# An antibody Fv against a nuclear transport factor 2 family protein

Target, from Pseudomonadota: MQIQNHSDAVLIRTARAAQTAAIATGDFQAVASFWTEDITVRRALGQAVQGVKEALAALQPDDASVVPLVYQRETESVDVSADGLLAFEVGRWVGHPGEVQASPVIGGRYAAQWVKQDGRWRIRAEIFVALGKT

Starting Fv: VH: EVQLVESGGGLVQPGGSLRLSCAASGFTLDNRYTHWVRQAPGKGLEWVAYIYAYRGTTSYADSVKGRFTISADTSKNTAYLQMNSLRAEDTAVYYCAREPTSGMAIDFIHYWGQGTLVTVSS VL: DIQMTQSPSSLSASVGDRVTITCRASQSVSLYLAWYQQKPGKAPKLLIYSALILASGVPSRFSGSGSGTDFTLTISSLQPEDFATYYCQQSESTRYTFGQGTKVEIK

The predicted pose of the binder on its target:
């Protein structure tokens, strides 16, 4: 049981890293594959989004003239429930203008609820907090 | 290419009504916040209202609440501002404006139309 | 509503001057603050968002600072194209508000 929860925590860290890589390359279908259909996000600086359609729309650039922030997230801890079906992640995030090699201009912390569905870990809810310039 | 084009401005008497349109192109306005911002001659910017058409969410400035109604027709990719019970102080250039997507963490008003003039005068 | 107060209301400056404009919110808006530039007869143009972040295509002489209630827009070396009116705007509330504006004039 404790070994399985450690393994689940590693799977969640791996999923977060894969999603972060997908954000950096603009692979928004891959990003969305880590969400539940009822994903909710309380944005750090912006309106909350509910559901995959809104979350995808929030990530997709409107046109090529806008240089988006590229978000990088790093997991600090993952706590898995006793039954192995729920998890609580906390981490740090930064936003880079245009590419991950640029100096970040803002950052903070986040928390996420993960759920295990059909053997896969998916994010059900996220809360982002901006803590200032980095 | 994102574009916002306002129309429907003109001269109207106090107590009258007018409907402004904001035609959007280069994006679907359904999952975006669309704003109206006005500017009286020689004065500063005043936010008027927004709509998020996907959920039907609206917000209004106190100065227009109860008199103005913002709406959207997603099949025409167009937002509207219905202005009733117009007053002289509603005289302004009305801009349609929009928040882009900037990821999950941050939003802001980035795109602006050219504005349409509403004059409320007897 | 959250009142946004800019200082000064107007200023005169020469090309090359460092210009500082402040904006104070009546309550905390965290980092939900943007700066806009507007020239006569034109729509506003976004300069700074999230109090700190330079918008795409905006020259690096522009910078923003502050959080909470006190914010500053700085132009490090004023250029001829920077003579305009500048507005701050909060989006922390569901009712957005603008500052009254700061006119930057040549002299």
């Amino acid at each position: 049981m404790q070994i399985q929860n450690h393994s689940d925590a590693v799977l969640i860290r791996t999923a977060r890293a894969a999603q972060t890589a997908a954000i950096a390359t603009g692979d928004f279908q891959a990003v969305a594959s880590f969400w539940t259909e009822d994903i909710t996000v309380r944005r750090a600086l912006g309106q909350a989004v509910q559901g995959v359609k809104e979350a995808l729309a929030a990530l997709q650039p409107d046109d090529a003239s806008v240089v988006p922030l590229v978000y990088q997230r790093e997991t600090e801890s993952v706590d898995v429930s006793a039954d192995g079906l729920l998890a609580f992640e906390v981490g740090r995030w930064v936003g880079h203008p245009g590419e991950v090699q640029a100096s970040p201009v803002i950052g903070g912390r986040y928390a996420a609820q993960w759920v295990k569905q059909d053997g896969r870990w998916r994010i059900r809810a996220e809360i982002f907090v901006a803590l200032g310039k980095t | 290419e994102v574009q916002l084009v306002e129309s429907g401005g003109g001269l109207v008497q106090p107590g009258g009504s007018l409907r402004l349109s904001c035609a959007a192109s280069g994006f679907t306005l359904d999952n975006r916040y669309t704003h109206w911002v006005r500017q009286a001659p020689g004065k500063g910017l005043e936010w008027v209202a927004y709509i998020y058409a996907y959920r039907g969410t609206t917000s209004y400035a106190d100065s227009v609440k109860g008199r103005f109604t913002i709406s959207a027709d997603t099949s025409k990719n167009t937002a509207y501002l219905q202005m009733n019970s117009l007053r002289a102080e509603d005289t302004a250039v009305y801009y349609c404006a929009r928040e882009p997507t900037s990821g999950m963490a941050i939003d802001f008003i980035h795109y602006w139309g050219q504005g349409t003039l509403v004059t409320v005068s007897s | 509503d959250i009142q946004m107060t800019q200082s000064p209301s107007s200023l005169s400056a020469s090309v090359g001057d460092r210009v500082t404009i402040t904006c104070r919110a009546s309550q905390s808006v965290s980092l939900y603050l943007a700066w806009y530039q507007q020239k006569p007869g034109k729509a506003p143009k976004l300069l700074i968002y999230s109090a700190l972040i330079l918008a795409s295509g905006v020259p690096s002489r522009f910078s923003g600072s502050g959080s909470g209630t006190d914010f500053t827009l700085t132009i490090s070396s004023l250029q001829p194209e920077d003579f305009a009116t500048y507005y701050c705007q909060q989006s922390e509330s569901t009712r957005y508000t603008f500052g009254q504006g700061t006119k930057v004039e040549i002299k």

The site includes target loop R43–Q50, helical residues K53–L59, loop D62–P68, and hydrophobic strand residues such as Y71, W93 and F128. All structures and binding outcomes here are computed, and none is measured experimentally.

Binder residues carry VH or VL, and unprefixed residues are the target's. Numbering is sequential along each chain. Each candidate is made from, and compared with, the current lead, initially the starting Fv.

## The helix and the strands

Q: VH N31 touches A57, VH Y52 hydrogen-bonds to E54, and VH A105 grazes L45, G46 and Y71. What does VH N31->L/Y52->F/A105->L do?

A: Predicted affinity rises sharply, making this the current lead. VH L105 nestles against Y71, W93 and F128 and pairs its backbone with A44 and L45. VH L31 spreads across K53, E54 and A57, while VH F52 loses the hydrogen bond. Added hydrophobic burial probably helps, though no mutation is isolated.

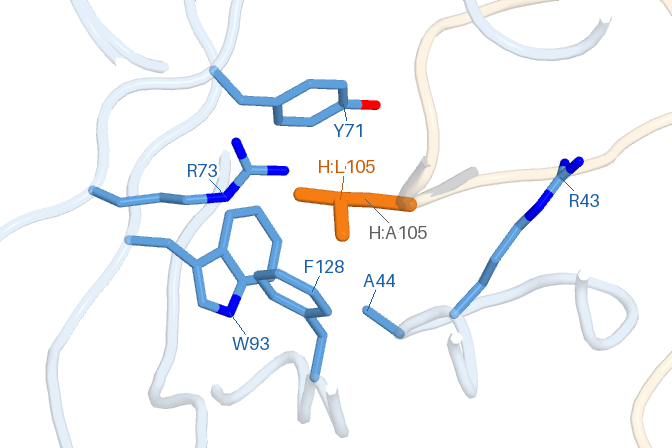
VH A105->L near Y71, W93 and F128, with the old side chain gray, the new orange and target residues blue. Dashes in these pictures mark polar contacts in a single prediction; the text counts only contacts that most of the models share.

Q: The VH S102 backbone bonds to Y71, VH M104 contacts W35, V41 and L59, and VL Y32 bonds to the A44 backbone. How does VH S102->A/M104->I with VL Y32->R fare?

A: Computed binding goes up, and all three carry forward. VH A102 adds L69, and VH I104 trades V41 for A55, A58 and Y71. These nonpolar contacts may outweigh the bond that VL R32 gives up.

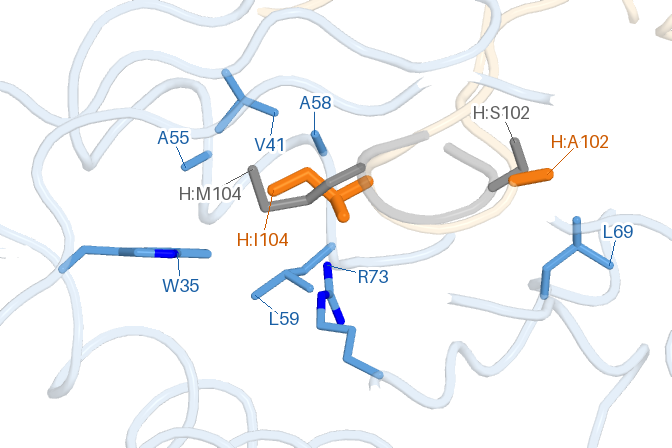
VH S102->A/M104->I near W35, A58, L59 and L69.

Q: VH P100 rests on V66, and VH I104 sits among W35, Y71 and the helix. What follows from VH P100->F/I104->H?

A: The modelled interface improves, giving a new current lead. VH F100 keeps V66, while VH H104 reaches I23 and leaves W35 and A55. New hydrogen bonds elsewhere, including VH L105 to G46 and VL Y96 to Q47, may explain the gain.

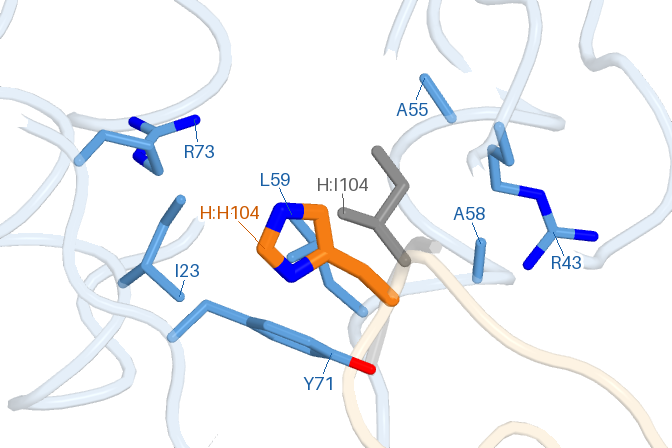
VH I104->H near I23, A58, L59 and Y71.

## The edges of the site

Q: VH F100 touches V66, VL L31 touches L45 and A130, and VL S50 skims L45 and target I106. What about VH F100->M with VL L31->I/S50->I?

A: Predicted affinity falls. VH M100 keeps V66, and both isoleucines meet L45 and target I106. However, VL L52 leaves G132 and K133, and VH I106 leaves target I106, so the new side chains may displace their neighbours.

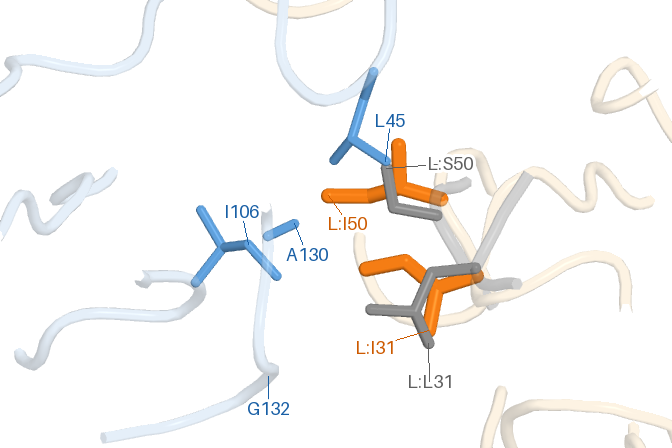
VL L31->I/S50->I near target L45, I106 and A130.

Q: VH Y33 contacts Q47, VH R55 forms a salt bridge with E54, and VH G103 brushes L69 and Y71. What does VH Y33->F/R55->K/G103->V bring?

A: This candidate is predicted to bind more weakly. The salt bridge and the ring's Q47 contact survive, and VH V103 presses against L69 and Y71. Yet VH A102 and VL Y96 lose their hydrogen bonds, perhaps partly because valine restricts a backbone that glycine leaves flexible.

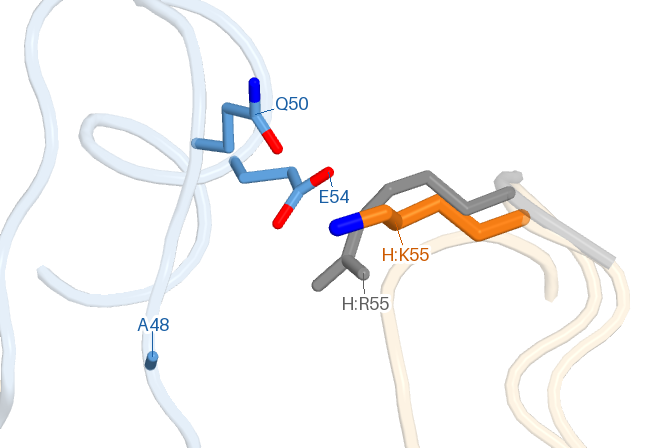
VH R55->K near A48, Q50 and E54.

Q: VH G26 grazes D62, VL L31 contacts L45 and A130, and VL S56 bonds to the V67 backbone. How does VH G26->N with VL L31->F/S56->I compare?

A: Computed binding is about unchanged, and the current lead stays. VL F31 adds L131 and G132, VL I56 touches V67 without the bond, and VH N26 finds no lasting partner. Gains and losses may cancel.

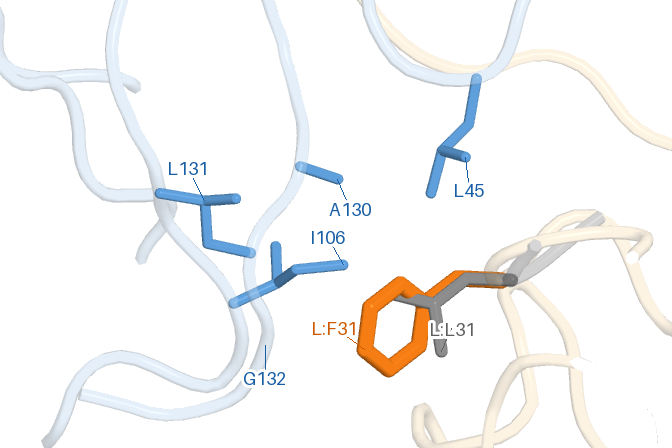
VL L31->F near L45, A130, L131 and G132.

## Along the R43–Q47 loop

Q: VH L105 lies against R43, Y71, W93 and F128, and VL Y96 bonds to Q47. What happens with VH L105->K and VL Y96->H?

A: The modelled interface deteriorates greatly. VH K105 keeps the backbone pairing and aromatic contacts but brings its positive charge near R73, while VL H96 scarcely reaches Q47. Repulsion and charge burial are likely costs, alongside the lost bond.

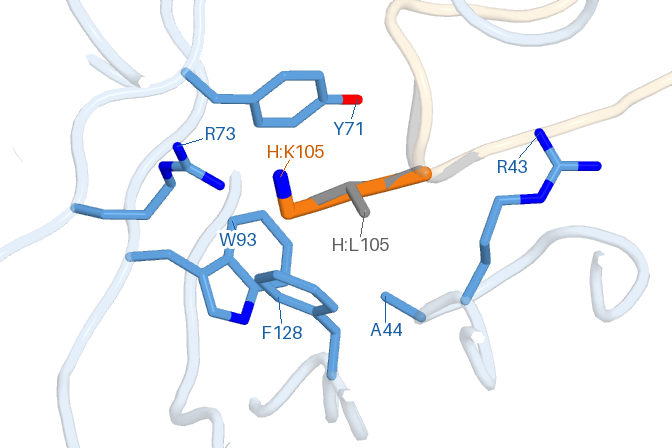
VH L105->K near Y71, R73, W93 and F128.

Q: VH D107 forms a salt bridge with R43 and bonds to the L45 and Q47 backbones, VL S50 skims L45, and VL L52 contacts G132 and K133. What of VH D107->N with VL S50->Y/L52->F?

A: Predicted affinity falls steeply. VH N107 has only a hydrogen bond to R43. Both new VL rings reach target I106, apparently too little to offset the lost charge pair and backbone bonds.

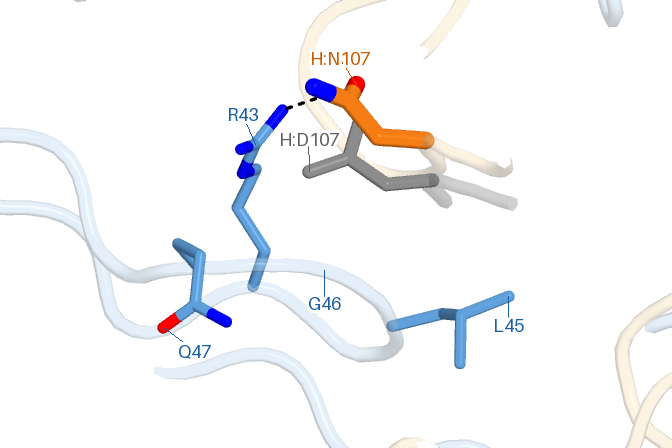
VH D107->N near R43, L45, G46 and Q47.

## Around E54 and D63

Q: VH Y54 covers K53 and E54, VH A102 touches L69 and bonds to Y71, and VL I53 contacts target V105 and I106. How does VH Y54->K/A102->V with VL I53->V do?

A: It is far inferior by the score. VH K54 gains a salt bridge to E54 but leaves K53, VH V102 loses the Y71 bond, and VL V53 keeps only V105. An extra charge pair seemingly cannot repay these losses.

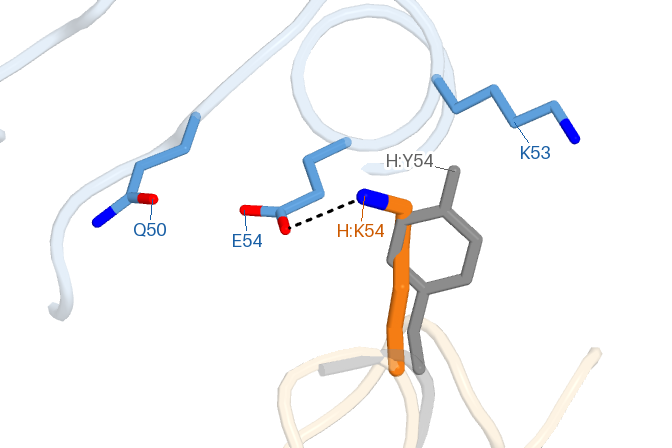
VH Y54->K near Q50, K53 and E54.

Q: VH F52 leans on E54, VH A102 engages L69 and Y71, and VH Y111 touches D63. What results from VH F52->D/A102->F/Y111->R?

A: Computed binding goes down. VH R111 pairs with D63 and bonds to S65, but VH D52 leaves E54, and VH F102 exchanges its partners for V66. Aspartate probably suits the acidic neighbourhood poorly, and phenylalanine may be too bulky beside L69.

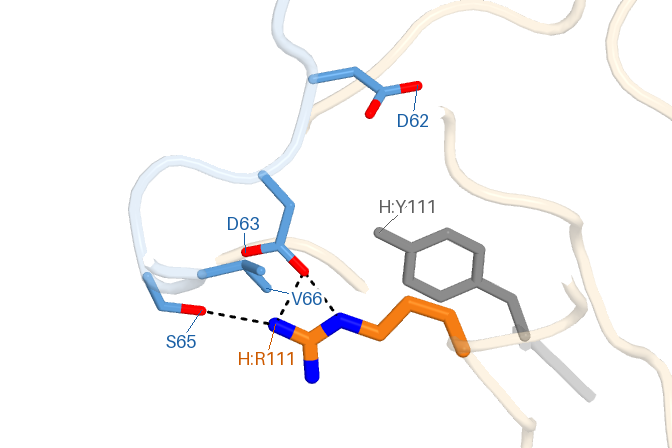
VH Y111->R near D62, D63 and S65.

## CDR-H3 and its neighbours

Q: VH H104 contacts I23, A58, L59 and Y71, VL Y49 grazes L69, and VL I53 touches target V105 and I106. What does VH H104->M with VL Y49->R/I53->L do?

A: The candidate is predicted to bind more weakly. VH M104 settles among W35, V41, A55 and L59, VL R49 makes only glancing contact, and VL L53 loses target I106. The VL mutations may be the cost, but this candidate cannot separate them from the methionine.

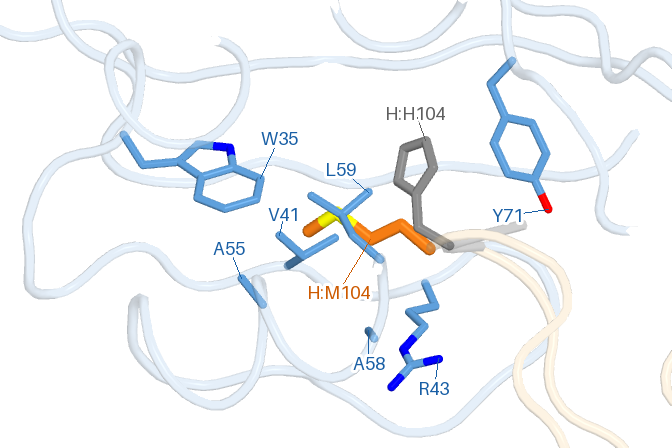
VH H104->M near W35, V41, A55 and L59.

Q: VH R55 pairs with E54, VH G103 brushes L69 and Y71, and VH D107 pairs with R43. What comes of VH R55->S/G103->S/D107->N?

A: Computed binding goes down sharply. The complex cannot be modelled reliably, so no contacts explain the result. Removing the charges behind both salt bridges is a plausible cause.

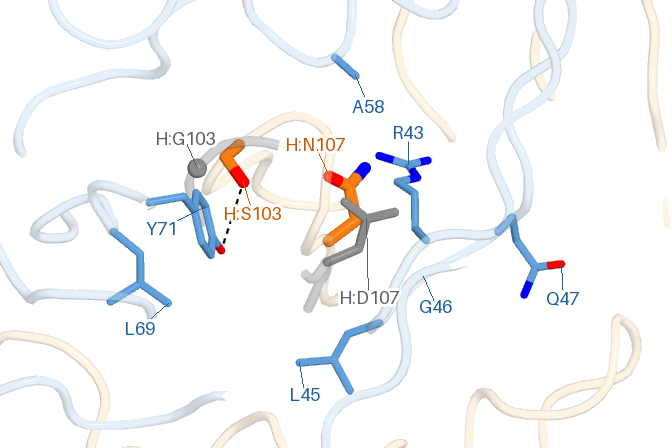
VH G103->S/D107->N with R43, L45, L69 and Y71.

Q: VH I106 spans target L45 and I106, and VL Y49 grazes L69. How does VH I106->V with VL Y49->W fare?

A: The modelled interface deteriorates. VL W49 rests on L69, but VH V106 reaches only L45, and VH H104 loses Y71. The shorter valine may leave a gap between the nonpolar surfaces.

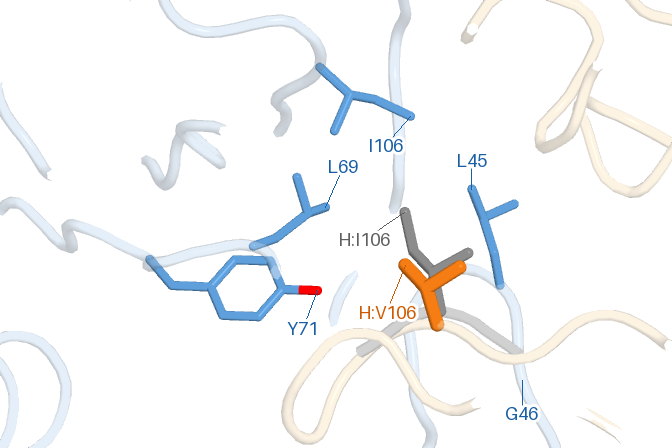
VH I106->V near target L45, L69 and I106.

Q: VH R32 pairs with D62 and bonds to the A57 and Q60 backbones, VH D107 pairs with R43, and VL S56 bonds to V67. What about VH R32->S/D107->L with VL S56->R?

A: Predicted affinity falls a long way. VH S32 has no stable contact, and VH L107 touches R43 without balancing its charge. VL R56 lies along A64–V67, which probably cannot replace the missing salt bridges.

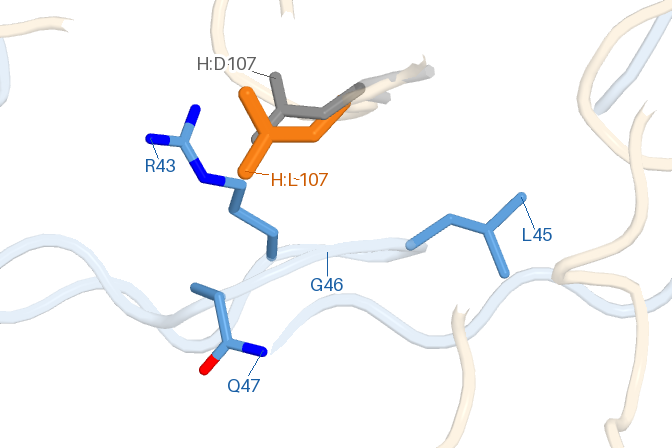
VH D107->L near R43, G46 and Q47.

Q: VH F100 touches V66, VH H104 contacts I23, A58, L59 and Y71, and VL R95 has no lasting target partner. What follows from VH F100->A/H104->M with VL R95->P?

A: This candidate is predicted to bind more tightly and becomes the current lead. VH M104 fits among W35, V41, A55, A58 and L59 and adds a backbone bond to A58. VH A100 hardly meets the target, and VL P95 stays clear. Methionine also appears in an inferior candidate, so its value may depend on its neighbours.

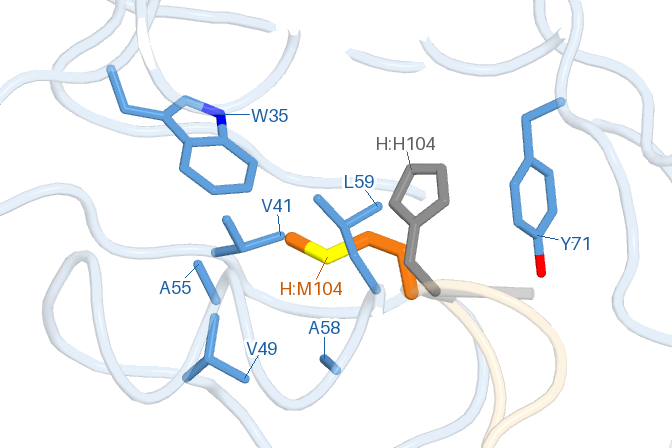
VH H104->M near W35, V41, A58 and L59.

Q: VH Y33 contacts Q47, VH R55 pairs with E54, and VH Y111 hydrogen-bonds to D63. How does VH Y33->R/R55->Q/Y111->F compare?

A: Predicted affinity holds about level, so these mutations are not kept. VH R33 retains Q47, VH Q55 hydrogen-bonds to E54, and VH F111 trades its bonds for contact with V66. The replacements seem roughly equivalent in sum.

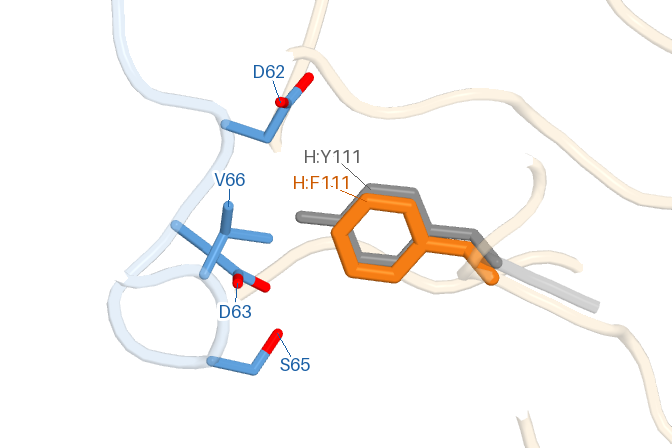
VH Y111->F near D62, D63 and V66.

## The whole interface

The best design, far superior to the start by the score, carries VH N31->L/Y52->F/P100->A/S102->A/A105->L and VL Y32->R/R95->P, with the original VH M104 restored.

Its sequence: VH: EVQLVESGGGLVQPGGSLRLSCAASGFTLDLRYTHWVRQAPGKGLEWVAYIFAYRGTTSYADSVKGRFTISADTSKNTAYLQMNSLRAEDTAVYYCAREATAGMLIDFIHYWGQGTLVTVSS VL: DIQMTQSPSSLSASVGDRVTITCRASQSVSLRLAWYQQKPGKAPKLLIYSALILASGVPSRFSGSGSGTDFTLTISSLQPEDFATYYCQQSESTPYTFGQGTKVEIK

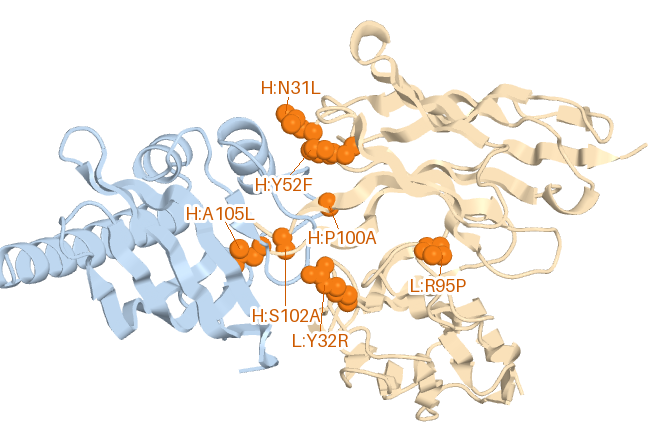
The final complex, with the target pale blue, the binder pale orange and side chains that differ from the start as orange spheres.

Because mutations come in groups, each position's preference is an inference. The predictions favor a hydrophobic CDR-H3 whose backbone pairs with the R43–L45 segment: leucine at VH 105 against Y71, W93 and F128, isoleucine at VH 106, and small residues at VH 102 and 103. VH 104 accepts several side chains, with methionine in the best combination. Along the helix, they favor VH L31 and aromatic rings at VH 52 and 54.

Around this core, they favor keeping the salt bridges from VH D107 to R43 and, on less evidence, from VH R32 to D62. The one from VH R55 to E54 appears replaceable by a hydrogen bond. They disfavor a neutral VH 107, positive charge at VH 105 beside R73, an acid near E54, and extra peripheral contacts gained at the expense of CDR-H3's fit.